# Fitting a helical minibinder to a DUF192 domain

A protein surface rich in charged and polar groups poses a chemical problem: a binder must compensate for the water it displaces while matching both shape and charge. The site considered here, on a DUF192 domain-containing protein from Roseobacteraceae, mixed such groups with nonpolar side chains across strands, loops and a helix.

Target sequence: MTVTGEWGQARFHVQVADDNAERGRGLMFVEEMPTMAGMLFVYEAPQRASFWMANTLIPLDMIFAAPDGTVTRVHHEAIPHDRTPIDGGDNVRYVLEINGGLAAQLGISEGDVLQHPAIGPDPALPCR

Starting minibinder, 81 residues: QSELELERQERQLEDEILGTEDYLPEVREQIRELEAAGSTDAGDQAYLRWLQRQDVRSQIVLANLRVELAETRARLAAARQ

Modelled complex:
């Protein structure tokens, strides 16, 4: 998958979590992850997103996106093991989790666009 | 540890087991796809090695969760007589 912004593009290897059990598990128990790896969470419909770091061993950045893949919020460096819910805001259909601090390093921010075959049916930036 | 706490723990373990059971096929499919592609890209190879570690790690996690669930259920049975 690709994240595109004014800073350029970055390609990630992602696993897709698209049912309740996969989304609930997320990146729990993962002890390390390659720099350009992540997880794409896919909801059946847009909703208010709430995430936590239960059983999560590494810091993560959480990138929340609208139904067209447009980034609506970035939560930087979520704290491992922290069970305090993180509010991703409204109208979220996709969440990309990546290694903590990397979103800031790349310049990923609101208005950037996620591209993946799972993003649709009307993506802001279609895959090519 | 109260019966209510044990019931909450049981549900949490069941959810974690189900999530890990659903995760493994996805990992294994990605491994097969990367192996079939035969890429020599260093990033693809690093991701493949990481996926192979997640396969092994997740099997260990799943085994440990199943033991913990059985122990929790035994404690619940004792509490309920």
């Amino acid at each position: 998958m690709t994240v595109t912004g004014e800073w350029g593009q970055a390609r990630f290897h992602v696993q897709v979590a698209d049912d309740n059990a996969e989304r609930g598990r997320g990146l729990m128990f993962v002890e390390e992850m390659p720099t350009m790896a992540g997880m794409l969470f896919v909801y059946e419909a847009p909703q208010r997103a709430s995430f936590w770091m239960a059983n999560t061993l590494i810091p993560l950045d959480m990138i929340f996106a609208a139904p067209d893949g447009t980034v609506t919020r970035v939560h930087h460096e979520a704290i491992p093991h922290d069970r305090t819910p993180i509010d991703g805001g409204d109208n979220v259909r996709y969440v990309l989790e990546i290694n903590g601090g990397l979103a800031a390093q790349l310049g990923i921010s609101e208005g950037d666009v996620l591209q993946h075959p799972a993003i649709g049916p009307d993506p802001a930036l279609p895959c090519r | 540890q109260s019966e209510l706490e044990l019931e909450r723990q049981e549900r949490q373990l069941e959810d974690e087991i189900l999530g890990t059971e659903d995760y493994l096929p996805e990992v294994r499919e990605q491994i097969r796809e990367l192996e079939a592609a035969g890429s020599t890209d260093a990033g693809d190879q690093a991701y493949l090695r990481w996926l192979q570690r997640q396969d092994v790690r997740s099997q260990i996690v799943l085994a440990n969760l199943r033991v913990e669930l059985a122990e929790t259920r035994a404690r619940l049975a004792a509490a309920r007589q």

All structures, and all verdicts on whether binding rose, fell or held steady, came from computation rather than measurement. Each round made replacements in the binder and compared the variant with the running best, initially the starting design.

## Round 1: Tyr47→Thr

The predicted effect of Tyr47→Thr was strongly negative. Tyr47, on the binder's second helix, had rested against the target's strand residues His13 and Ala37. The variant could not be placed reliably, possibly because the short, branched threonine could not cover that surface.

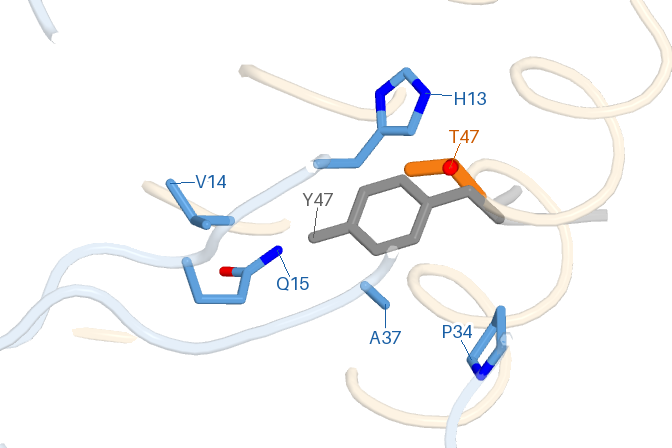
Tyr47→Thr, with the old side chain gray, the new one orange, and target residues including His13 and Ala37 blue. In every panel, a dashed line is a polar contact in that particular model; the description keeps to bonds found in a majority of the models.

## Round 2: Tyr47→Asn

Tyr47→Asn was heavily disfavored by the calculation, and its binding geometry was uncertain. Asparagine offered hydrogen-bonding groups but no broad ring to lay against the target's His13 and Ala37, suggesting that polarity could not substitute for packing.

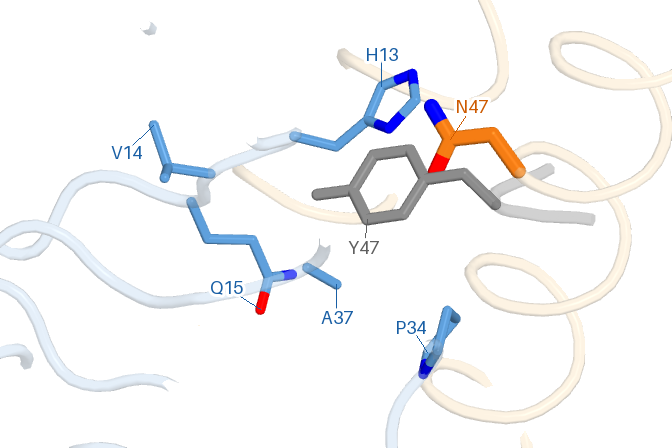
Tyr47→Asn, laid onto the earlier design's pose, near target His13, Val14 and Ala37.

## Round 3: Trp50→Phe/Arg53→Gln

The Trp50→Phe/Arg53→Gln variant was expected to be a weaker binder. On the second helix, Trp50 had lain against the target's Gln15, Glu32, Met33 and Pro34 and hydrogen-bonded to the Glu32 backbone, while Arg53 had formed a salt bridge with that same glutamate. The replacements removed both the indole NH and the positive charge. No dependable model of the complex emerged, and their effects could not be separated.

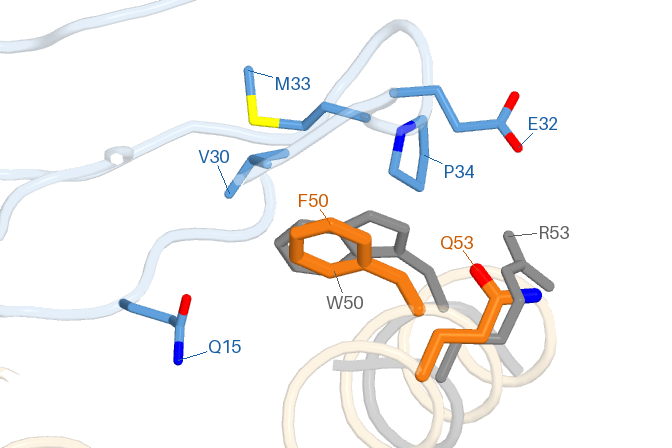
Trp50→Phe/Arg53→Gln beside target Gln15, Glu32, Met33 and Pro34.

## Round 4: Leu18→Met/Gln54→Met

Leu18→Met/Gln54→Met was predicted to be harmful. Leu18, on the first helix, had covered Ala21 of the target helix, whereas Gln54, on the second, had only grazed the target's Val30 and Glu32. Flexible methionines may have fitted less well, but the variant's placement was unresolved and neither replacement could be singled out.

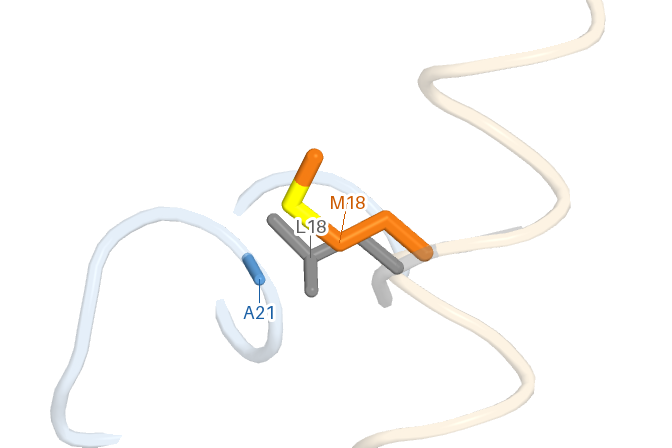
Leu18→Met beside target Ala21.

## Round 5: Gln30→Ser/Trp50→Leu

The calculation strongly disfavored Gln30→Ser/Trp50→Leu. Gln30 had reached from the first helix to hydrogen-bond with the backbone of target Val14, and Trp50 had covered the target loop from Glu32 to Pro34. Serine has less reach, and leucine lacks both the ring and its donor. Either loss might have mattered, though no trustworthy arrangement was found for the variant.

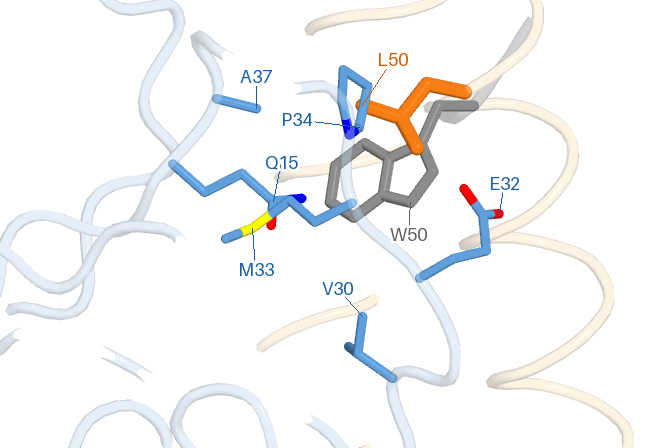
Trp50→Leu, superimposed on the earlier design's pose, near target Gln15, Glu32, Met33 and Pro34.

## Round 6: Tyr47→Phe

Tyr47→Phe was predicted to be harmless. Phenylalanine kept the packing against target His13 and Ala37 and also met Val14. Elsewhere, binder Leu51 reached target Gln15, and binder Ser58 hydrogen-bonded to target Arg25. Read with rounds 1 and 2, this implied that the ring mattered and the hydroxyl was dispensable. The added contacts brought no clear advantage, so tyrosine stayed.

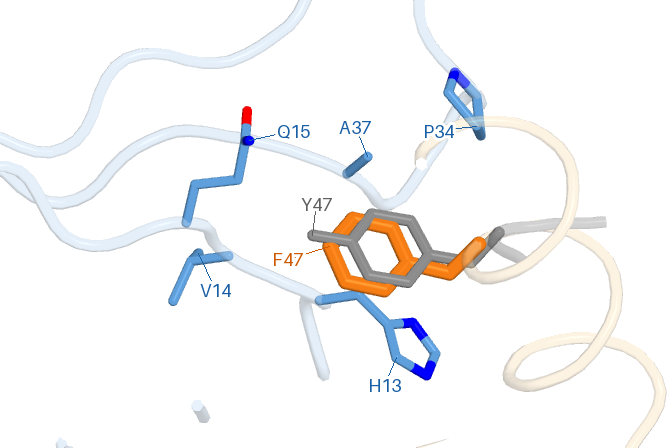
Tyr47→Phe with target His13, Val14 and Ala37.

## Round 7: Arg53→His

For Arg53→His, the predicted effect was neutral. The salt bridge to target Glu32 disappeared, leaving histidine in glancing contact with target Glu31, while binder Tyr23 gained packing against target Met39. The bridge may have contributed little, as is common for ion pairs exposed to water. Arginine was retained.

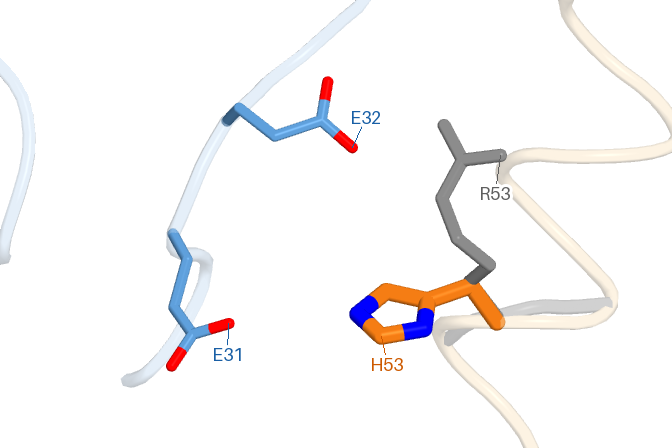
Arg53→His near target Glu31 and Glu32.

## Round 8: Gly19→Asn/Tyr23→Phe

With Gly19→Asn/Tyr23→Phe, the design was expected to be a much weaker binder. On the first helix, Gly19 had lightly touched the target's Ala21 and Arg25. Binder Tyr23 had nestled against target Gln15 and Arg25, hydrogen-bonding to the glutamine. The variant had no well-defined position, and crowding at 19, loss of the hydroxyl at 23, or both could have been responsible.

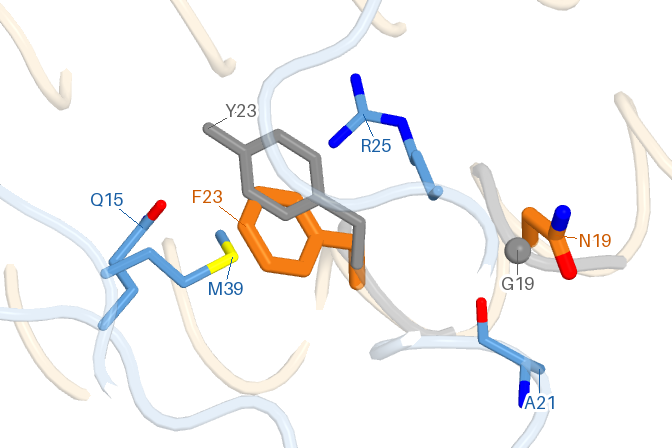
Gly19→Asn/Tyr23→Phe among target Gln15, Ala21, Arg25 and Met39.

## Round 9: Glu26→Asn

Glu26→Asn was favored by the calculation. Glu26, on the first helix, had made no lasting contact, but asparagine hydrogen-bonded to Glu22 of the target helix. Binder Ser58 also bonded to target Arg25, and binder Leu65 met target Phe29. Exchanging a negative charge for a neutral donor probably suited the acidic neighbor. This variant became the running best.

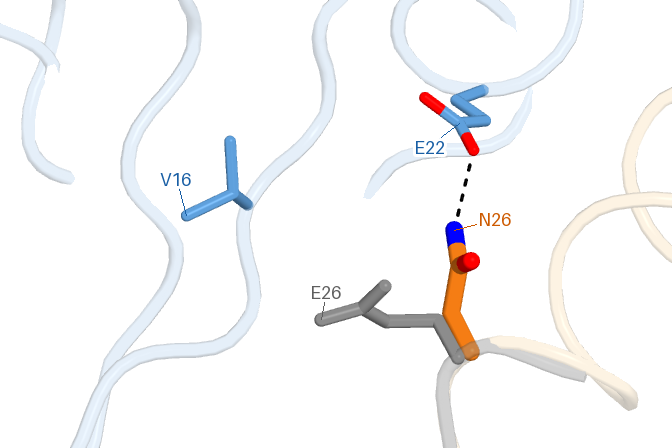
Glu26→Asn with target Val16 and Glu22.

## Round 10: Gln52→Lys

Gln52→Lys had an essentially neutral predicted effect. Neither side chain at this second-helix position engaged the target consistently, which probably explained the tolerance for added charge. The replacement was not kept.

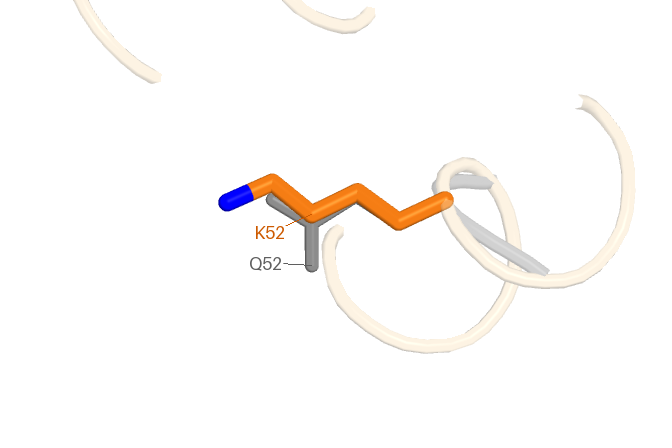
Gln52→Lys, with no target residue near enough to be drawn.

## Round 11: Gln30→Val/Tyr47→Phe

The predicted effect of Gln30→Val/Tyr47→Phe was negative. Valine lost the glutamine's hydrogen bond to the target's Val14 backbone and its packing against Gln15, while Phe47 covered target His13, Val14 and Ala37. Target Gln15 traded contact with binder Trp50 for Leu51, and binder Asp22 met target Ala21. Because Tyr47→Phe alone had been neutral, albeit in the starting design, Gln30→Val was the likelier cause.

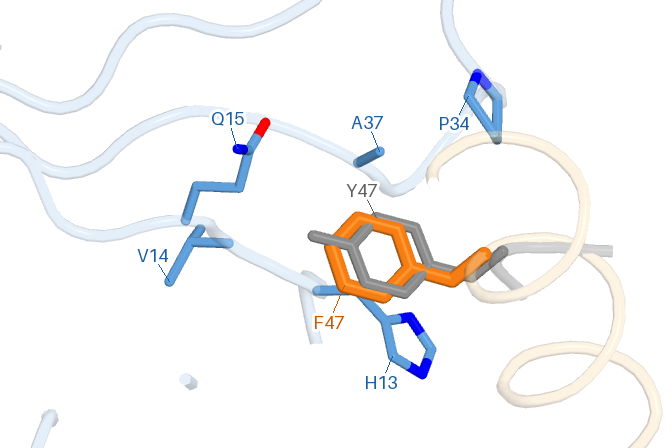
Tyr47→Phe near target His13, Val14, Gln15 and Ala37.

## Round 12: Tyr23→Glu

Tyr23→Glu was predicted to be very harmful. It removed the ring that had lain against target Gln15 and Arg25, along with the hydroxyl, and left the complex poorly defined. Although glutamate can pair with arginine, charge apparently could not replace the tyrosine's fit.

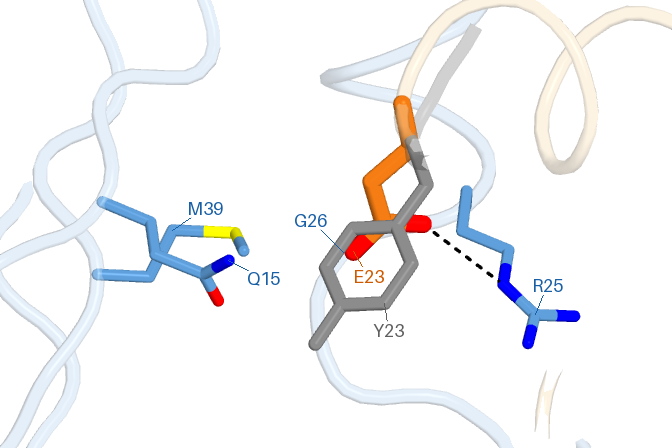
Tyr23→Glu near target Gln15, Arg25 and Met39.

## Round 13: Gly19→Ala

Gly19→Ala was sharply disfavored by the calculation. Glycine had only brushed target Ala21 and Arg25, yet adding a methyl group left no convincing bound arrangement. Such light contacts did not explain so large an effect, but the absence of a side chain may have let the binder and target helices approach closely.

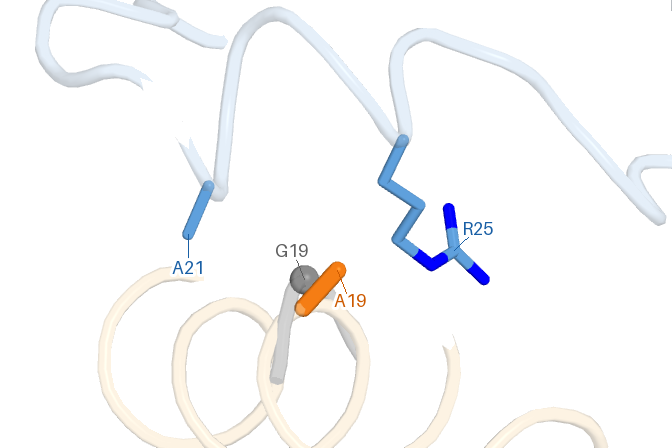
Gly19→Ala beside target Ala21 and Arg25.

## Round 14: Trp50→Phe

Trp50→Phe was expected to give a weaker binder. Phenylalanine still met the target's Met33 and Pro34 and added Val30, but it lost Gln15 and Glu32, including the backbone hydrogen bond. Binder Leu65 also parted from target Phe29. The indole's breadth and NH donor seemed to provide what a smaller ring could not, consistent with rounds 3 and 5.

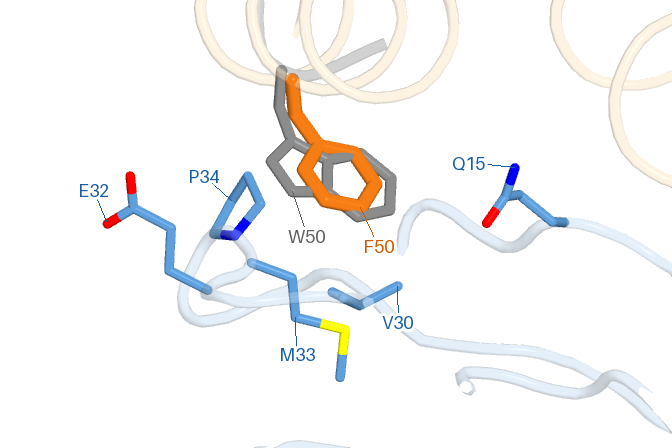
Trp50→Phe with target Val30, Glu32, Met33 and Pro34.

## Round 15: Tyr23→Trp/Val27→Gly

Tyr23→Trp/Val27→Gly had a strongly negative predicted effect. Tyr23 had hydrogen-bonded to target Gln15, which binder Val27, a helical turn away, had just skimmed. Tryptophan might have been too bulky, or glycine might have loosened the first helix. The variant's orientation was uncertain, and the cause remained open.

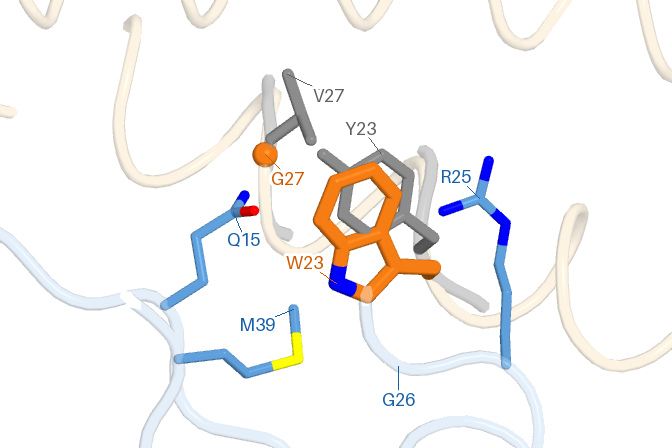
Tyr23→Trp/Val27→Gly near target Gln15, Arg25 and Met39.

## Round 16: Val61→Phe

The Val61→Phe variant was expected to be a far weaker binder. Val61, on the second helix, had sat against the target's loop residue Phe29. The larger ring plausibly overfilled this space, although no reliable structure was available to show a clash.

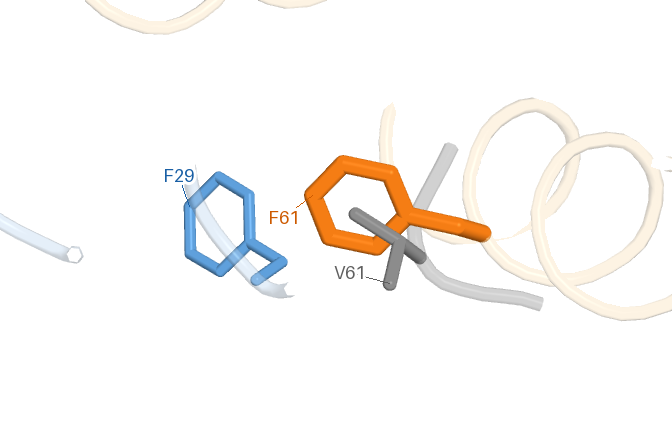
Val61→Phe beside target Phe29.

## Round 17: Asp22→His

The predicted effect of Asp22→His was strongly positive. On the first helix, Asp22 had held its negative charge close to the target's Asp19. Histidine instead hydrogen-bonded to that aspartate and settled against target Ala21 and Glu22, while binder Tyr23 gained contact with target Met39. The benefit probably came from turning a repulsion into an attraction and adding packing. His22 joined Asn26 in the running best.

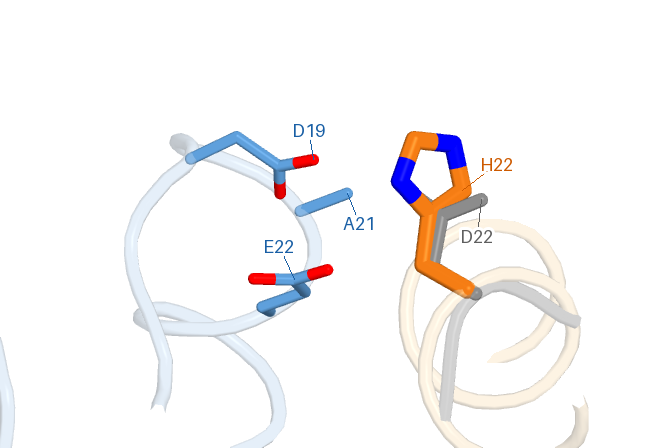
Asp22→His with target Asp19, Ala21 and Glu22.

## Round 18: Gly43→Asn

Gly43→Asn was neither favored nor disfavored by the calculation. Both residues at this second-helix position made only marginal contact with target His13. Unlike binder position 19, it appeared to have room for a side chain. The running best was unchanged.

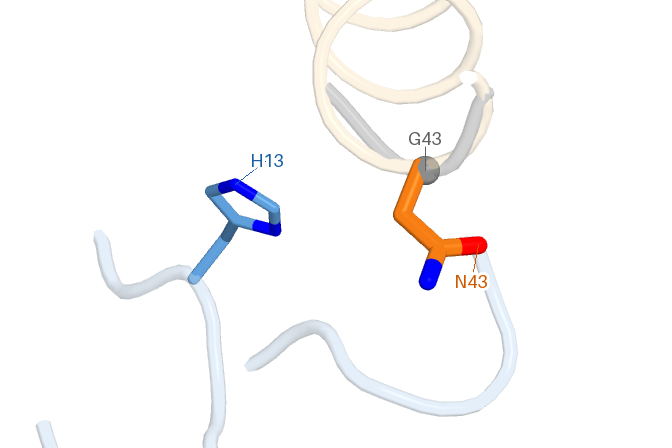
Gly43→Asn near target His13.

## Round 19: Gln12→Glu/Val27→Thr

Gln12→Glu/Val27→Thr was predicted to be helpful. On the first helix, Gln12 had scarcely reached the target's loop residues Asn55 and Arg83, whereas glutamate formed a salt bridge with the arginine. Threonine, shaped like valine but bearing a hydroxyl, hydrogen-bonded to target Gln15.

Binder Asn26 also bonded to the target's Val16 backbone, and binder Leu51 met target Gln15. Against these gains, binder Arg8 approached the like-charged target Arg83, and binder His22 lost its packing against target Glu22. Neither replacement was tested alone, so the credit belonged to the pair, and both were carried forward.

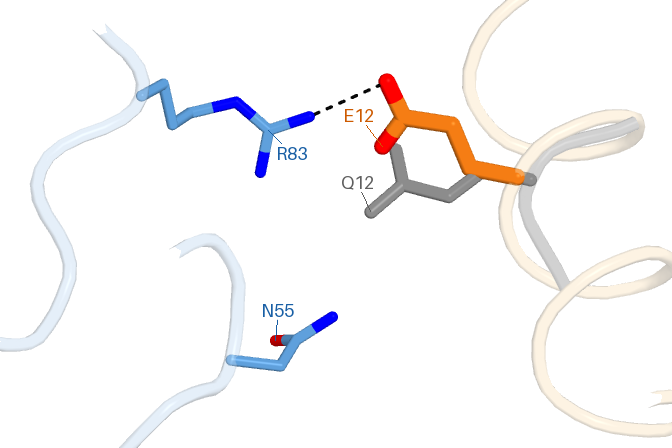
Gln12→Glu with target Asn55 and Arg83.

## The resulting design

The round 19 variant was the overall best. Carrying Gln12→Glu/Asp22→His/Glu26→Asn/Val27→Thr, it had a confidently modelled interface and was expected to be a much stronger binder than the starting design.

Final sequence: QSELELERQERELEDEILGTEHYLPNTREQIRELEAAGSTDAGDQAYLRWLQRQDVRSQIVLANLRVELAETRARLAAARQ

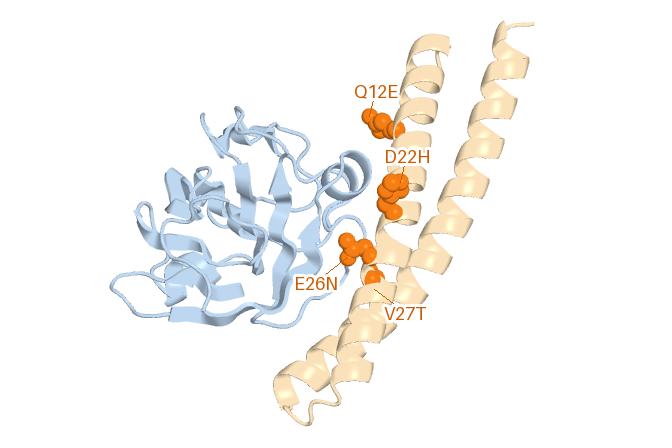
The final complex, with the target pale blue, the binder pale orange and the side chains that differ from the start as orange spheres.

## What this target wants from a binder

Opposite the target's acidic Asp19 and Glu22, the predictions favored hydrogen-bond donors over carboxylates: histidine at binder position 22 and asparagine at 26. They also favored, as a pair, Glu12 facing target Arg83 and Thr27 facing target Gln15. Position 30 appeared to need glutamine's reach to the target backbone.

Aromatic binder residues seemed to carry the center of the interface. The calculations preferred tyrosine at 23 against target Gln15 and Arg25, tyrosine or phenylalanine at 47 over target His13 and Ala37, and tryptophan at 50 along the target's Glu32 to Pro34 loop. Close fits called for glycine at 19 and a compact valine at 61. Binder Glu16, Asp44 and Arg57 supplied further polar contacts but were never varied, while positions 43, 52 and 53 tolerated the single replacements tried.

The predictions thus argued against placing acids beside the target's acidic patch, removing the rings at 23 and 47, shrinking the indole at 50, or adding bulk at 19 and 61.